# Tuning an antibody Fv against an XRE family regulator

The target, an XRE family transcriptional regulator from Hyphomicrobiales: MITAPQLRAARALLGIDQRRLAELSGLSVPTIQRMEASESIIRGNVDSLMKLIGALDLAGVELIAEGASSQTGGRGVRLKADFDPAKVLGGVDADAKIPVRSVA

The starting Fv, with heavy (HC) and light (LC) variable domains: VH: QVQLVQSGAEVKKPGASVKVSCKASGYTSTRAASHWVRQAPGQGLEWMGYIFLSDGETSYHQNFKDRVTMTRDTSISTAYMELSRLRSDDTAVYYCAREDLDLGVEDLIGIWGQGTTVTVSS VL: DIVMSQSPSSLSASVGDRVTITCKSSQSLYFEPLDIIYLAWYQQKPGKSPKLLIYWADKLQSGVPDRFSGSGSGTDFTLTISSLQPEDFATYYCQQFYSGHTFGQGTKLEIK

In silico complex, binder last:
């Protein structure tokens, strides 16, 4: 299970932009953009998700599931469980949090 | 609450083209894909392809890729499907459909338009 | 394309009967990284558009009566109506959305 913030963090760890990630994964730039614009879990069909997961793995990125420990022990970051950064970041880019979709 | 309203029935001759529109009413999102599915008289459902409303990226089923063009106009929340070089076996009801974003299941068709009957005859 | 085969093509049943419709895919619809089965069921009444009943093989769509249920895990899937009602006269379709989209050929349910 991969979240949009995890994917953006993976790009930051690699020091690459969306275009470069698209090239590495064999996905289109619009596909990467839609994935990163997802509200929480990245959206994609099975083929796109397989290509993305494979590219990140080959580039040396370990995606850490919620509650899991790192298997490889590399240097990284993760959010604390049950923490809402928006309460601290008020007035500073609060849009970084994953938006809740659909308003009736 | 999202509703998909399609353009009216069409009668075409073989060799012509048809362009069906599908307008979303209610809350609209450009993140959804607009799917097209057709159903010939007395037959099952046949998926034709989709278009992402945000960027216009398409994916067409191989049976239609040479004859179908999907476009959209996000300013009026409308998707279009054009099928060219029509033949009599293209006679069908053409449905537009979308993901139900409230459900949040990627690539799942959850909201359907009312259908547009296209008849191809001499 | 992933082929979807439904059985039976048609059936007749009485109000109150338990009805079972099966669907088989030519390959597994299970995506292990997300633990998701990419199968849906639709109901279509004469002259109407299809209506989503079940997604991810066993999840009931909002507003669908709980007499409908789905099961399956890999290539073999079942839609069950536990107590058939007169309004359940329709054609039922399974659909894969694992790779592209393919519908089964449909099962016409007639009420005796």
């Amino acid at each position: 299970m991969i979240t949009a913030p995890q994917l953006r963090a993976a790009r930051a760890l690699l020091g690459i932009d969306q275009r470069r990630l698209a090239e590495l994964s064999g996905l289109s730039v619009p596909t990467i953009q839609r994935m990163e614009a997802s509200e929480s879990i990245i959206r994609g069909n099975v083929d796109s998700l397989m290509k993305l997961i494979g590219a990140l793995d080959l580039a040396g990125v370990e995606l850490i599931a919620e509650g899991a420990s790192s298997q490889t022990g590399g240097r990284g970051v993760r959010l604390k469980a049950d923490f809402d950064p928006a309460k601290v970041l008020g007035g500073v880019d609060a849009d970084a949090k994953i938006p809740v979709r659909s308003v009736a | 609450q999202v509703q998909l309203v399609q353009s009216g029935a069409e009668v075409k001759k073989p060799g012509a083209s048809v362009k069906v529109s599908c307008k979303a009413s209610g809350y609209t999102s450009t993140r959804a894909a607009s799917h097209w599915v057709r159903q010939a008289p007395g037959q099952g459902l046949e998926w034709m392809g989709y278009i992402f409303l945000s960027d216009g990226e398409t994916s067409y089923h191989q049976n239609f890729k040479d004859r179908v063009t999907m476009t959209r106009d996000t300013s009026i929340s409308t998707a279009y499907m054009e099928l060219s070089r029509l033949r009599s076996d293209d006679t069908a009801v053409y449905y537009c459909a979308r993901e139900d974003l409230d459900l949040g299941v990627e690539d799942l068709i959850g909201i359907w338009g009312q259908g547009t009957t296209v008849t191809v005859s001499s | 394309d992933i082929v979807m085969s439904q059985s039976p093509s048609s059936l007749s049943a009485s109000v109150g009967d338990r009805v079972t419709i099966t669907c088989k895919s030519s390959q597994s619809l299970y995506f292990e990284p997300l633990d998701i089965i990419y199968l849906a069921w639709y109901q279509q009444k004469p002259g109407k558009s299809p209506k989503l009943l079940i997604y991810w093989a066993d999840k009931l769509q909002s507003g669908v009566p709980d007499r409908f249920s789905g099961s399956g895990s890999g290539t073999d899937f079942t839609l069950t109506i536990s107590s058939l009602q007169p309004e359940d006269f329709a054609t039922y379709y399974c659909q894969q959305f694992y790779s592209g989209h393919t519908f089964g050929q449909g099962t016409k349910l007639e009420i005796k």

The site spans helices and loops. The HC faces a polar, basic patch around target Arg34 and Arg43, while the LC covers a hydrophobic patch formed by target Met1, Val46, Leu49 and Met50. Binder residues carry an HC or LC label, and unlabelled residues are the target's. Numbering is sequential along each chain.

All structures and outcomes here are computed rather than measured, so read every effect on binding as a prediction. Each candidate is built from, and compared with, the best design so far, called the template.

## 1. HC D55F

Q: What happens when HC D55F replaces a CDR-H2 acid with an aromatic ring?

A: The candidate ranks worse. HC Asp55 rests against Pro30 and forms a salt bridge with Arg34. The mutant cannot be placed reliably, so the lost charge pairing is only a plausible explanation.

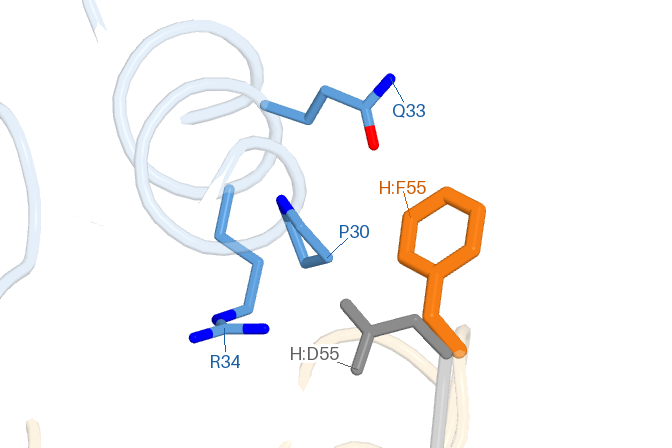
HC D55F laid onto the template's pose near target Pro30, Gln33 and Arg34, with the old side chain gray, the new one orange and target residues blue. The close-ups each come from a single predicted structure, whose polar contacts are dashed; some don't hold up in repeat predictions, and the text doesn't count them.

## 2. LC Y98F

Q: Does removing a hydroxyl in CDR-L3, with LC Y98F, matter?

A: The ranking is about the same, and the template stays. Either ring lies against Val46, which suggests that this hydrophobic contact does not need the hydroxyl.

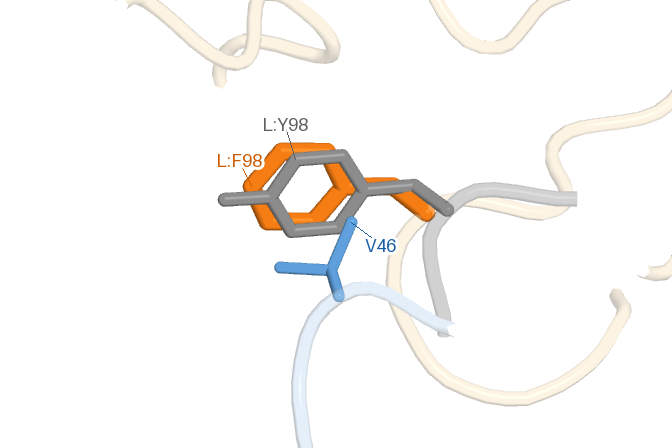
LC Y98F beside target Val46.

## 3. HC F52M

Q: How does HC F52M, which trades a CDR-H2 ring for a flexible chain, fare?

A: It underperforms in silico. HC Phe52 lies against Arg34, and a flat ring is a good partner for arginine. Methionine keeps the hydrophobicity but not the shape, and its complex is too uncertain to interpret.

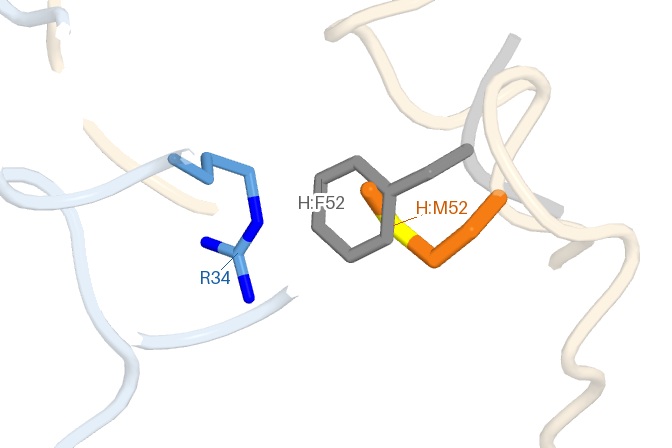
HC F52M beside target Arg34.

## 4. HC F52T

Q: What about a small polar residue there, HC F52T?

A: This is inferior by the score. No dependable binding mode emerges, but threonine is probably too short to cover Arg34 as the ring does.

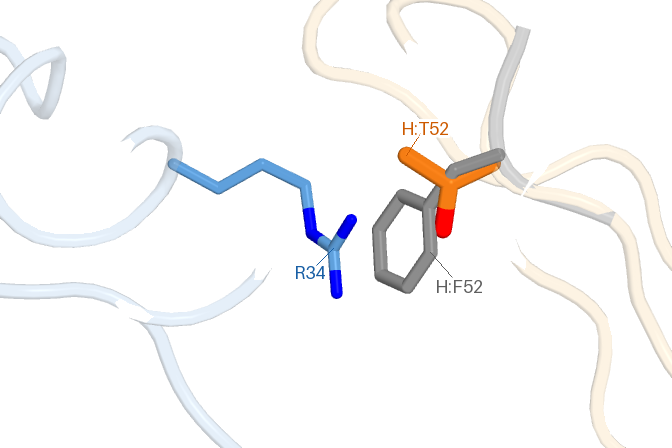
HC F52T laid onto the template's pose beside target Arg34.

## 5. HC D55Q

Q: What does a neutral amide, HC D55Q, do in CDR-H2?

A: It is expected to hurt. Glutamine can hydrogen-bond, but it lacks aspartate's charge for Arg34 and may fit differently beside Pro30. The modelled placement is too doubtful to confirm either reason.

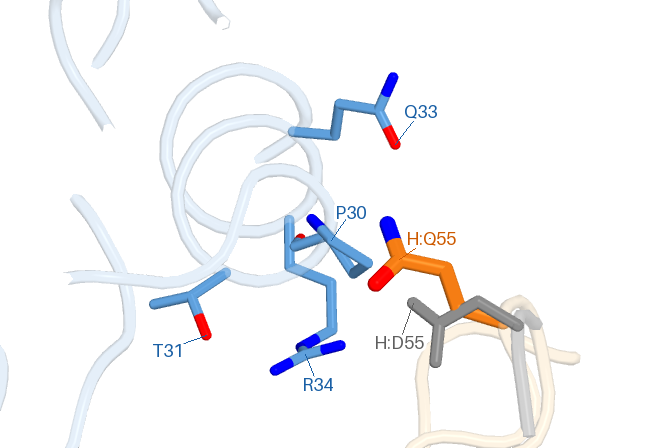
HC D55Q laid onto the template's pose near target Pro30, Thr31, Gln33 and Arg34.

## 6. HC Y50F

Q: What follows when HC Y50F removes a CDR-H2 hydroxyl?

A: The design ranks worse. HC Tyr50 only grazes Asn45, and the mutant has no trustworthy pose. So faint a contact does not explain the result.

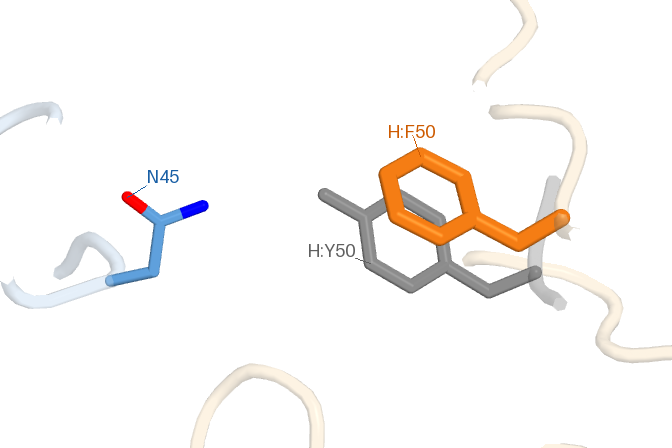
HC Y50F beside target Asn45.

## 7. LC P33W

Q: How does CDR-L1 respond to the much larger side chain of LC P33W?

A: The candidate is level with the template and is not kept. Proline just brushes Met1 and Ile53, whereas tryptophan presses against both. Meanwhile, HC Glu106 loses its salt bridge to Arg43, so gain and loss may cancel.

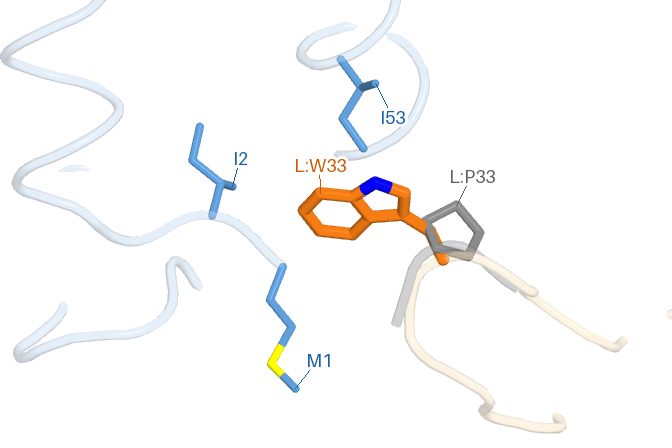
LC P33W near target Met1, Ile2 and Ile53.

## 8. HC F52E

Q: Suppose HC F52E adds an acid to CDR-H2. What then?

A: It underperforms in silico. Glutamate could in principle pair with Arg34, but no reliable complex shows this. With methionine and threonine also falling behind, the ring's contact with Arg34 looks hard to replace.

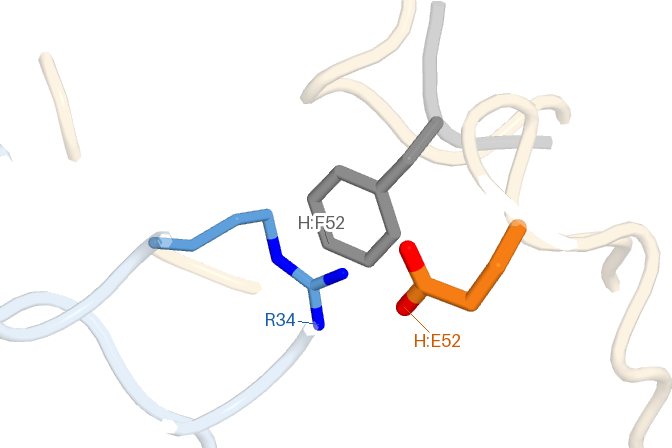
HC F52E beside target Arg34.

## 9. HC D102H

Q: What is the effect of HC D102H, which removes an acid from CDR-H3?

A: The score hardly moves, so the template stands. Neither aspartate nor histidine engages the target consistently, which probably explains the indifference.

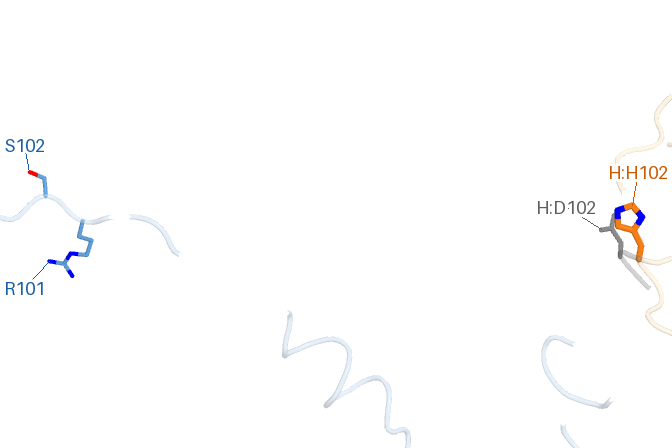
HC D102H with target Arg101 and Ser102.

## 10. HC D55Y

Q: Where does HC D55Y, offering both a ring and a hydroxyl, land?

A: It is inferior by the score. Tyrosine brings bulk where aspartate meets Pro30, and its hydroxyl cannot form the salt bridge to Arg34. Either could matter, although the mutant's position on the target is unresolved.

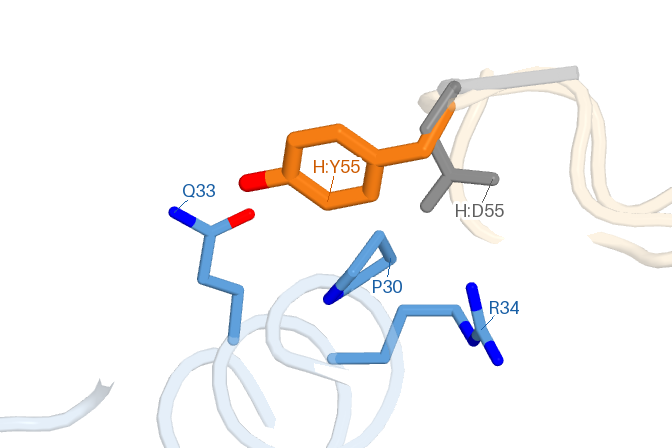
HC D55Y laid onto the template's pose near target Pro30, Gln33 and Arg34.

## 11. LC L34M

Q: What comes of exchanging one hydrophobic CDR-L1 residue for another, in LC L34M?

A: The candidate outperforms the template in silico and replaces it. Leucine touches Met1, while methionine also reaches Ile2 and Leu49. Its longer, unbranched chain seems to follow this nonpolar surface more closely.

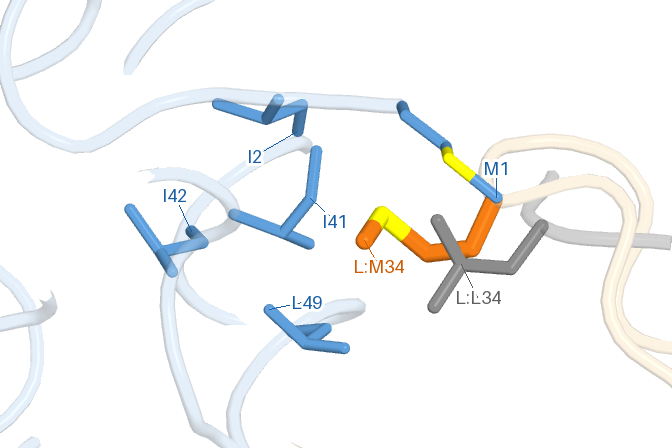
LC L34M among target Met1, Ile2, Ile41, Ile42 and Leu49.

## 12. HC G104E

Q: What if HC G104E puts an acidic side chain in place of a CDR-H3 glycine?

A: It ranks better and is carried forward. Glycine makes only glancing contact with Arg43, whereas glutamate hydrogen-bonds to Ser38. LC Met34 also gains contact with Ile42. The benefit may come from this added reach, as the new acid shows no salt bridge.

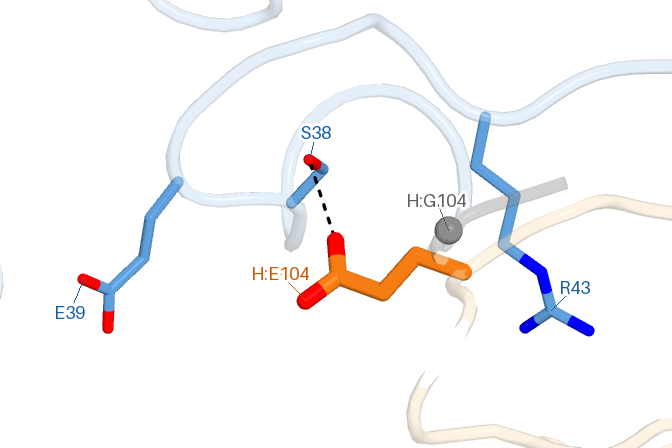
HC G104E near target Ser38, Glu39 and Arg43.

## 13. HC D55I

Q: How does this template take a branched hydrophobic residue, HC D55I?

A: The candidate ranks far worse. In this template HC Asp55 sits against Pro30, while isoleucine makes no lasting contact. The HC Glu57 salt bridge to Arg34 and the HC Glu104 hydrogen bond to Ser38 also disappear, although LC Phe31 picks up Ile53. The disturbance appears to spread across the polar patch.

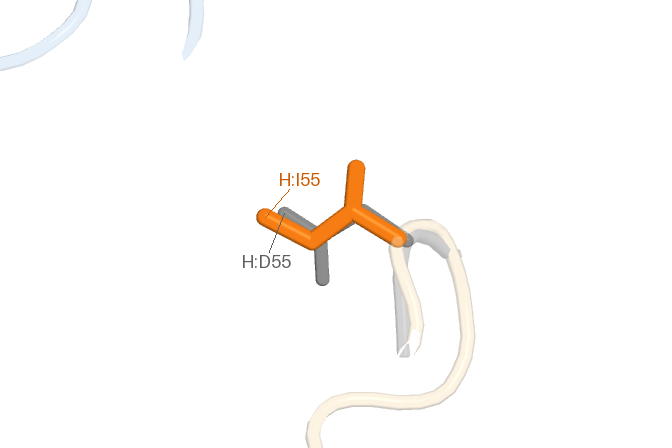
HC D55I, with the template laid onto the new pose and no target residue close enough to draw.

## 14. LC F31Y

Q: What does adding a hydroxyl to CDR-L1, through LC F31Y, do?

A: The mutation is expected to hurt. Tyrosine keeps phenylalanine's contacts with Val46, Leu49 and Met50, adds Ile53 and hydrogen-bonds to the Met50 backbone. However, LC Met34 loses Ile2 and Ile42, and HC Glu104 loses its bond to Ser38. The local gains seem to cost more elsewhere.

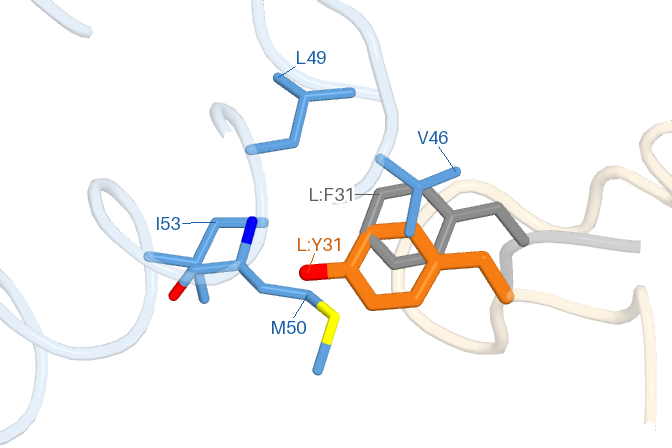
LC F31Y among target Val46, Leu49, Met50 and Ile53.

## 15. HC S54D

Q: How does HC S54D, turning a CDR-H2 serine into an acid, compare?

A: It is superior by the score and becomes the template. Serine scarcely reaches Arg34, but aspartate forms a salt bridge with it, plausibly the main gain. Unlike HC F52E, this adds charge without sacrificing the ring.

Elsewhere, HC Arg31 meets Ala37 and escapes the like charge of Arg43, and HC Glu106 hydrogen-bonds to the Gly44 backbone. A possible cost is that HC Glu104 now lies near the acidic Glu39.

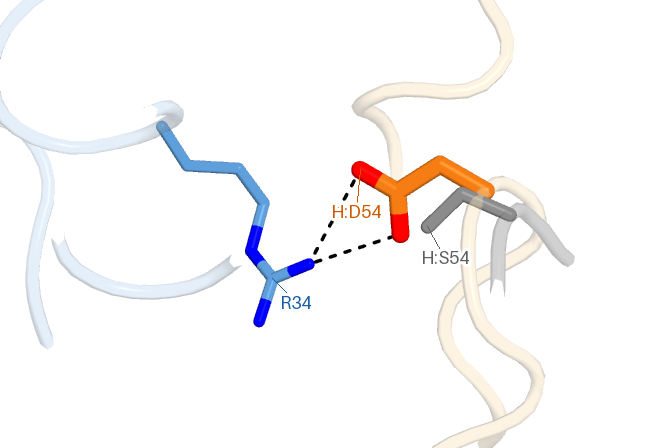
HC S54D beside target Arg34.

## 16. HC Y50F

Q: How does HC Y50F behave on the present template?

A: Again it underperforms in silico. Tyrosine's marginal contact with Asn45 is gone, as is the bond from HC Glu106 to the Gly44 backbone. In exchange, HC Glu106 pairs with Arg43 and HC Glu104 no longer crowds Glu39. The hydroxyl may help position the loops, but the contacts leave the cause open.

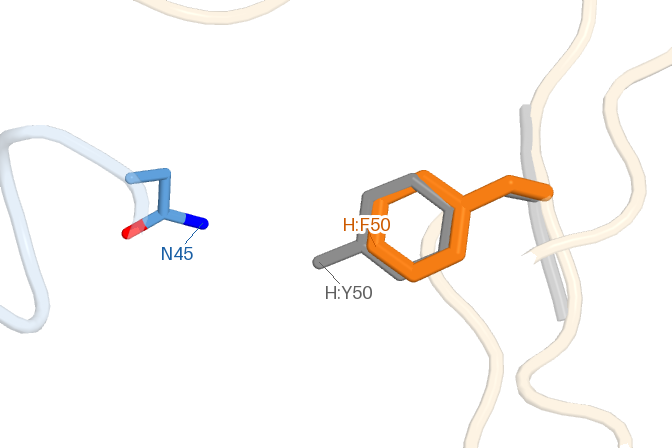
HC Y50F near target Asn45.

## 17. LC I36L

Q: Does moving a methyl branch in CDR-L1, with LC I36L, make a difference?

A: It is expected to help, and it joins the template. Both isomers lie against Met1, so the contacts do not account for the gain. A subtly better fit is one possibility.

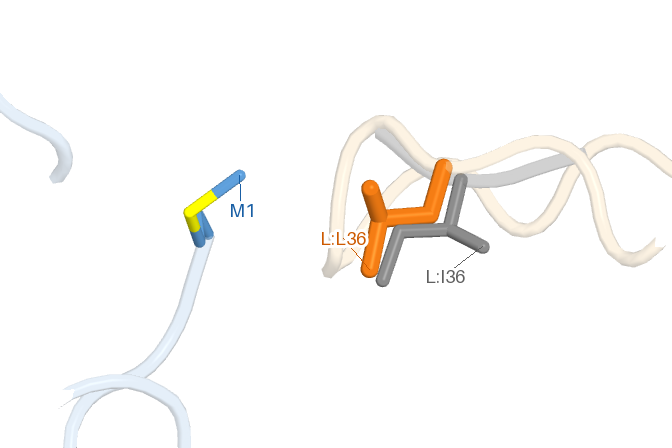
LC I36L beside target Met1.

## 18. LC Y98F

Q: And what does LC Y98F do in this background?

A: The ranking is once more essentially unchanged, so tyrosine stays. Both rings meet Val46, again suggesting that the hydroxyl is dispensable.

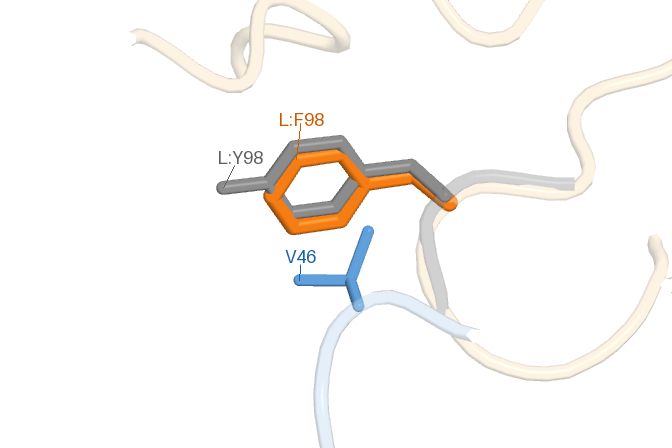
LC Y98F near target Val46.

## The resulting design

The best design overall: VH: QVQLVQSGAEVKKPGASVKVSCKASGYTSTRAASHWVRQAPGQGLEWMGYIFLDDGETSYHQNFKDRVTMTRDTSISTAYMELSRLRSDDTAVYYCAREDLDLEVEDLIGIWGQGTTVTVSS VL: DIVMSQSPSSLSASVGDRVTITCKSSQSLYFEPMDLIYLAWYQQKPGKSPKLLIYWADKLQSGVPDRFSGSGSGTDFTLTISSLQPEDFATYYCQQFYSGHTFGQGTKLEIK

It carries HC S54D/G104E and LC L34M/I36L. It ranks far better than the start, and its interface is predicted with moderate confidence.

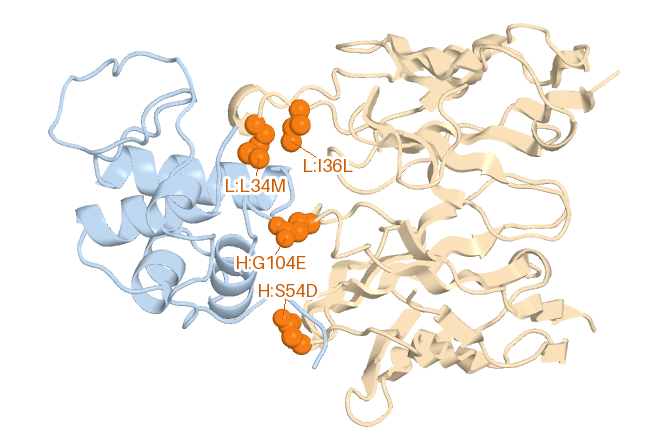
The whole final complex, with the target pale blue, the binder pale orange and side chains that differ from the start as orange spheres.

## What this target wants from a binder

Around Arg34, the predictions favor an aromatic ring accompanied by acids. HC Phe52 lies against the arginine, while HC Asp54, HC Asp55 and HC Glu57 form salt bridges with it. CDR-H3 supplies further polar contacts in the final model: HC Glu99 pairs with Arg43, HC Glu104 touches Ser38 and now hydrogen-bonds to the Glu39 backbone, and HC Glu106 bonds to the Gly44 backbone.

On the hydrophobic patch, the predictions favor nonpolar side chains of well-matched shape. LC Phe31 covers Val46, Leu49 and Met50, flexible LC Met34 spans Met1, Ile2, Ile42 and Leu49, and LC Leu36 sits by Met1. At LC position 98, either tyrosine or phenylalanine serves against Val46.

The predictions argue against replacing HC Phe52 or HC Asp55, where every substitution tried ranks worse, and against removing the hydroxyl of HC Tyr50 or adding one to LC Phe31. They also give no reward to the larger side chains tried at LC positions 31 and 33, whose extra local contacts come with losses elsewhere in the interface.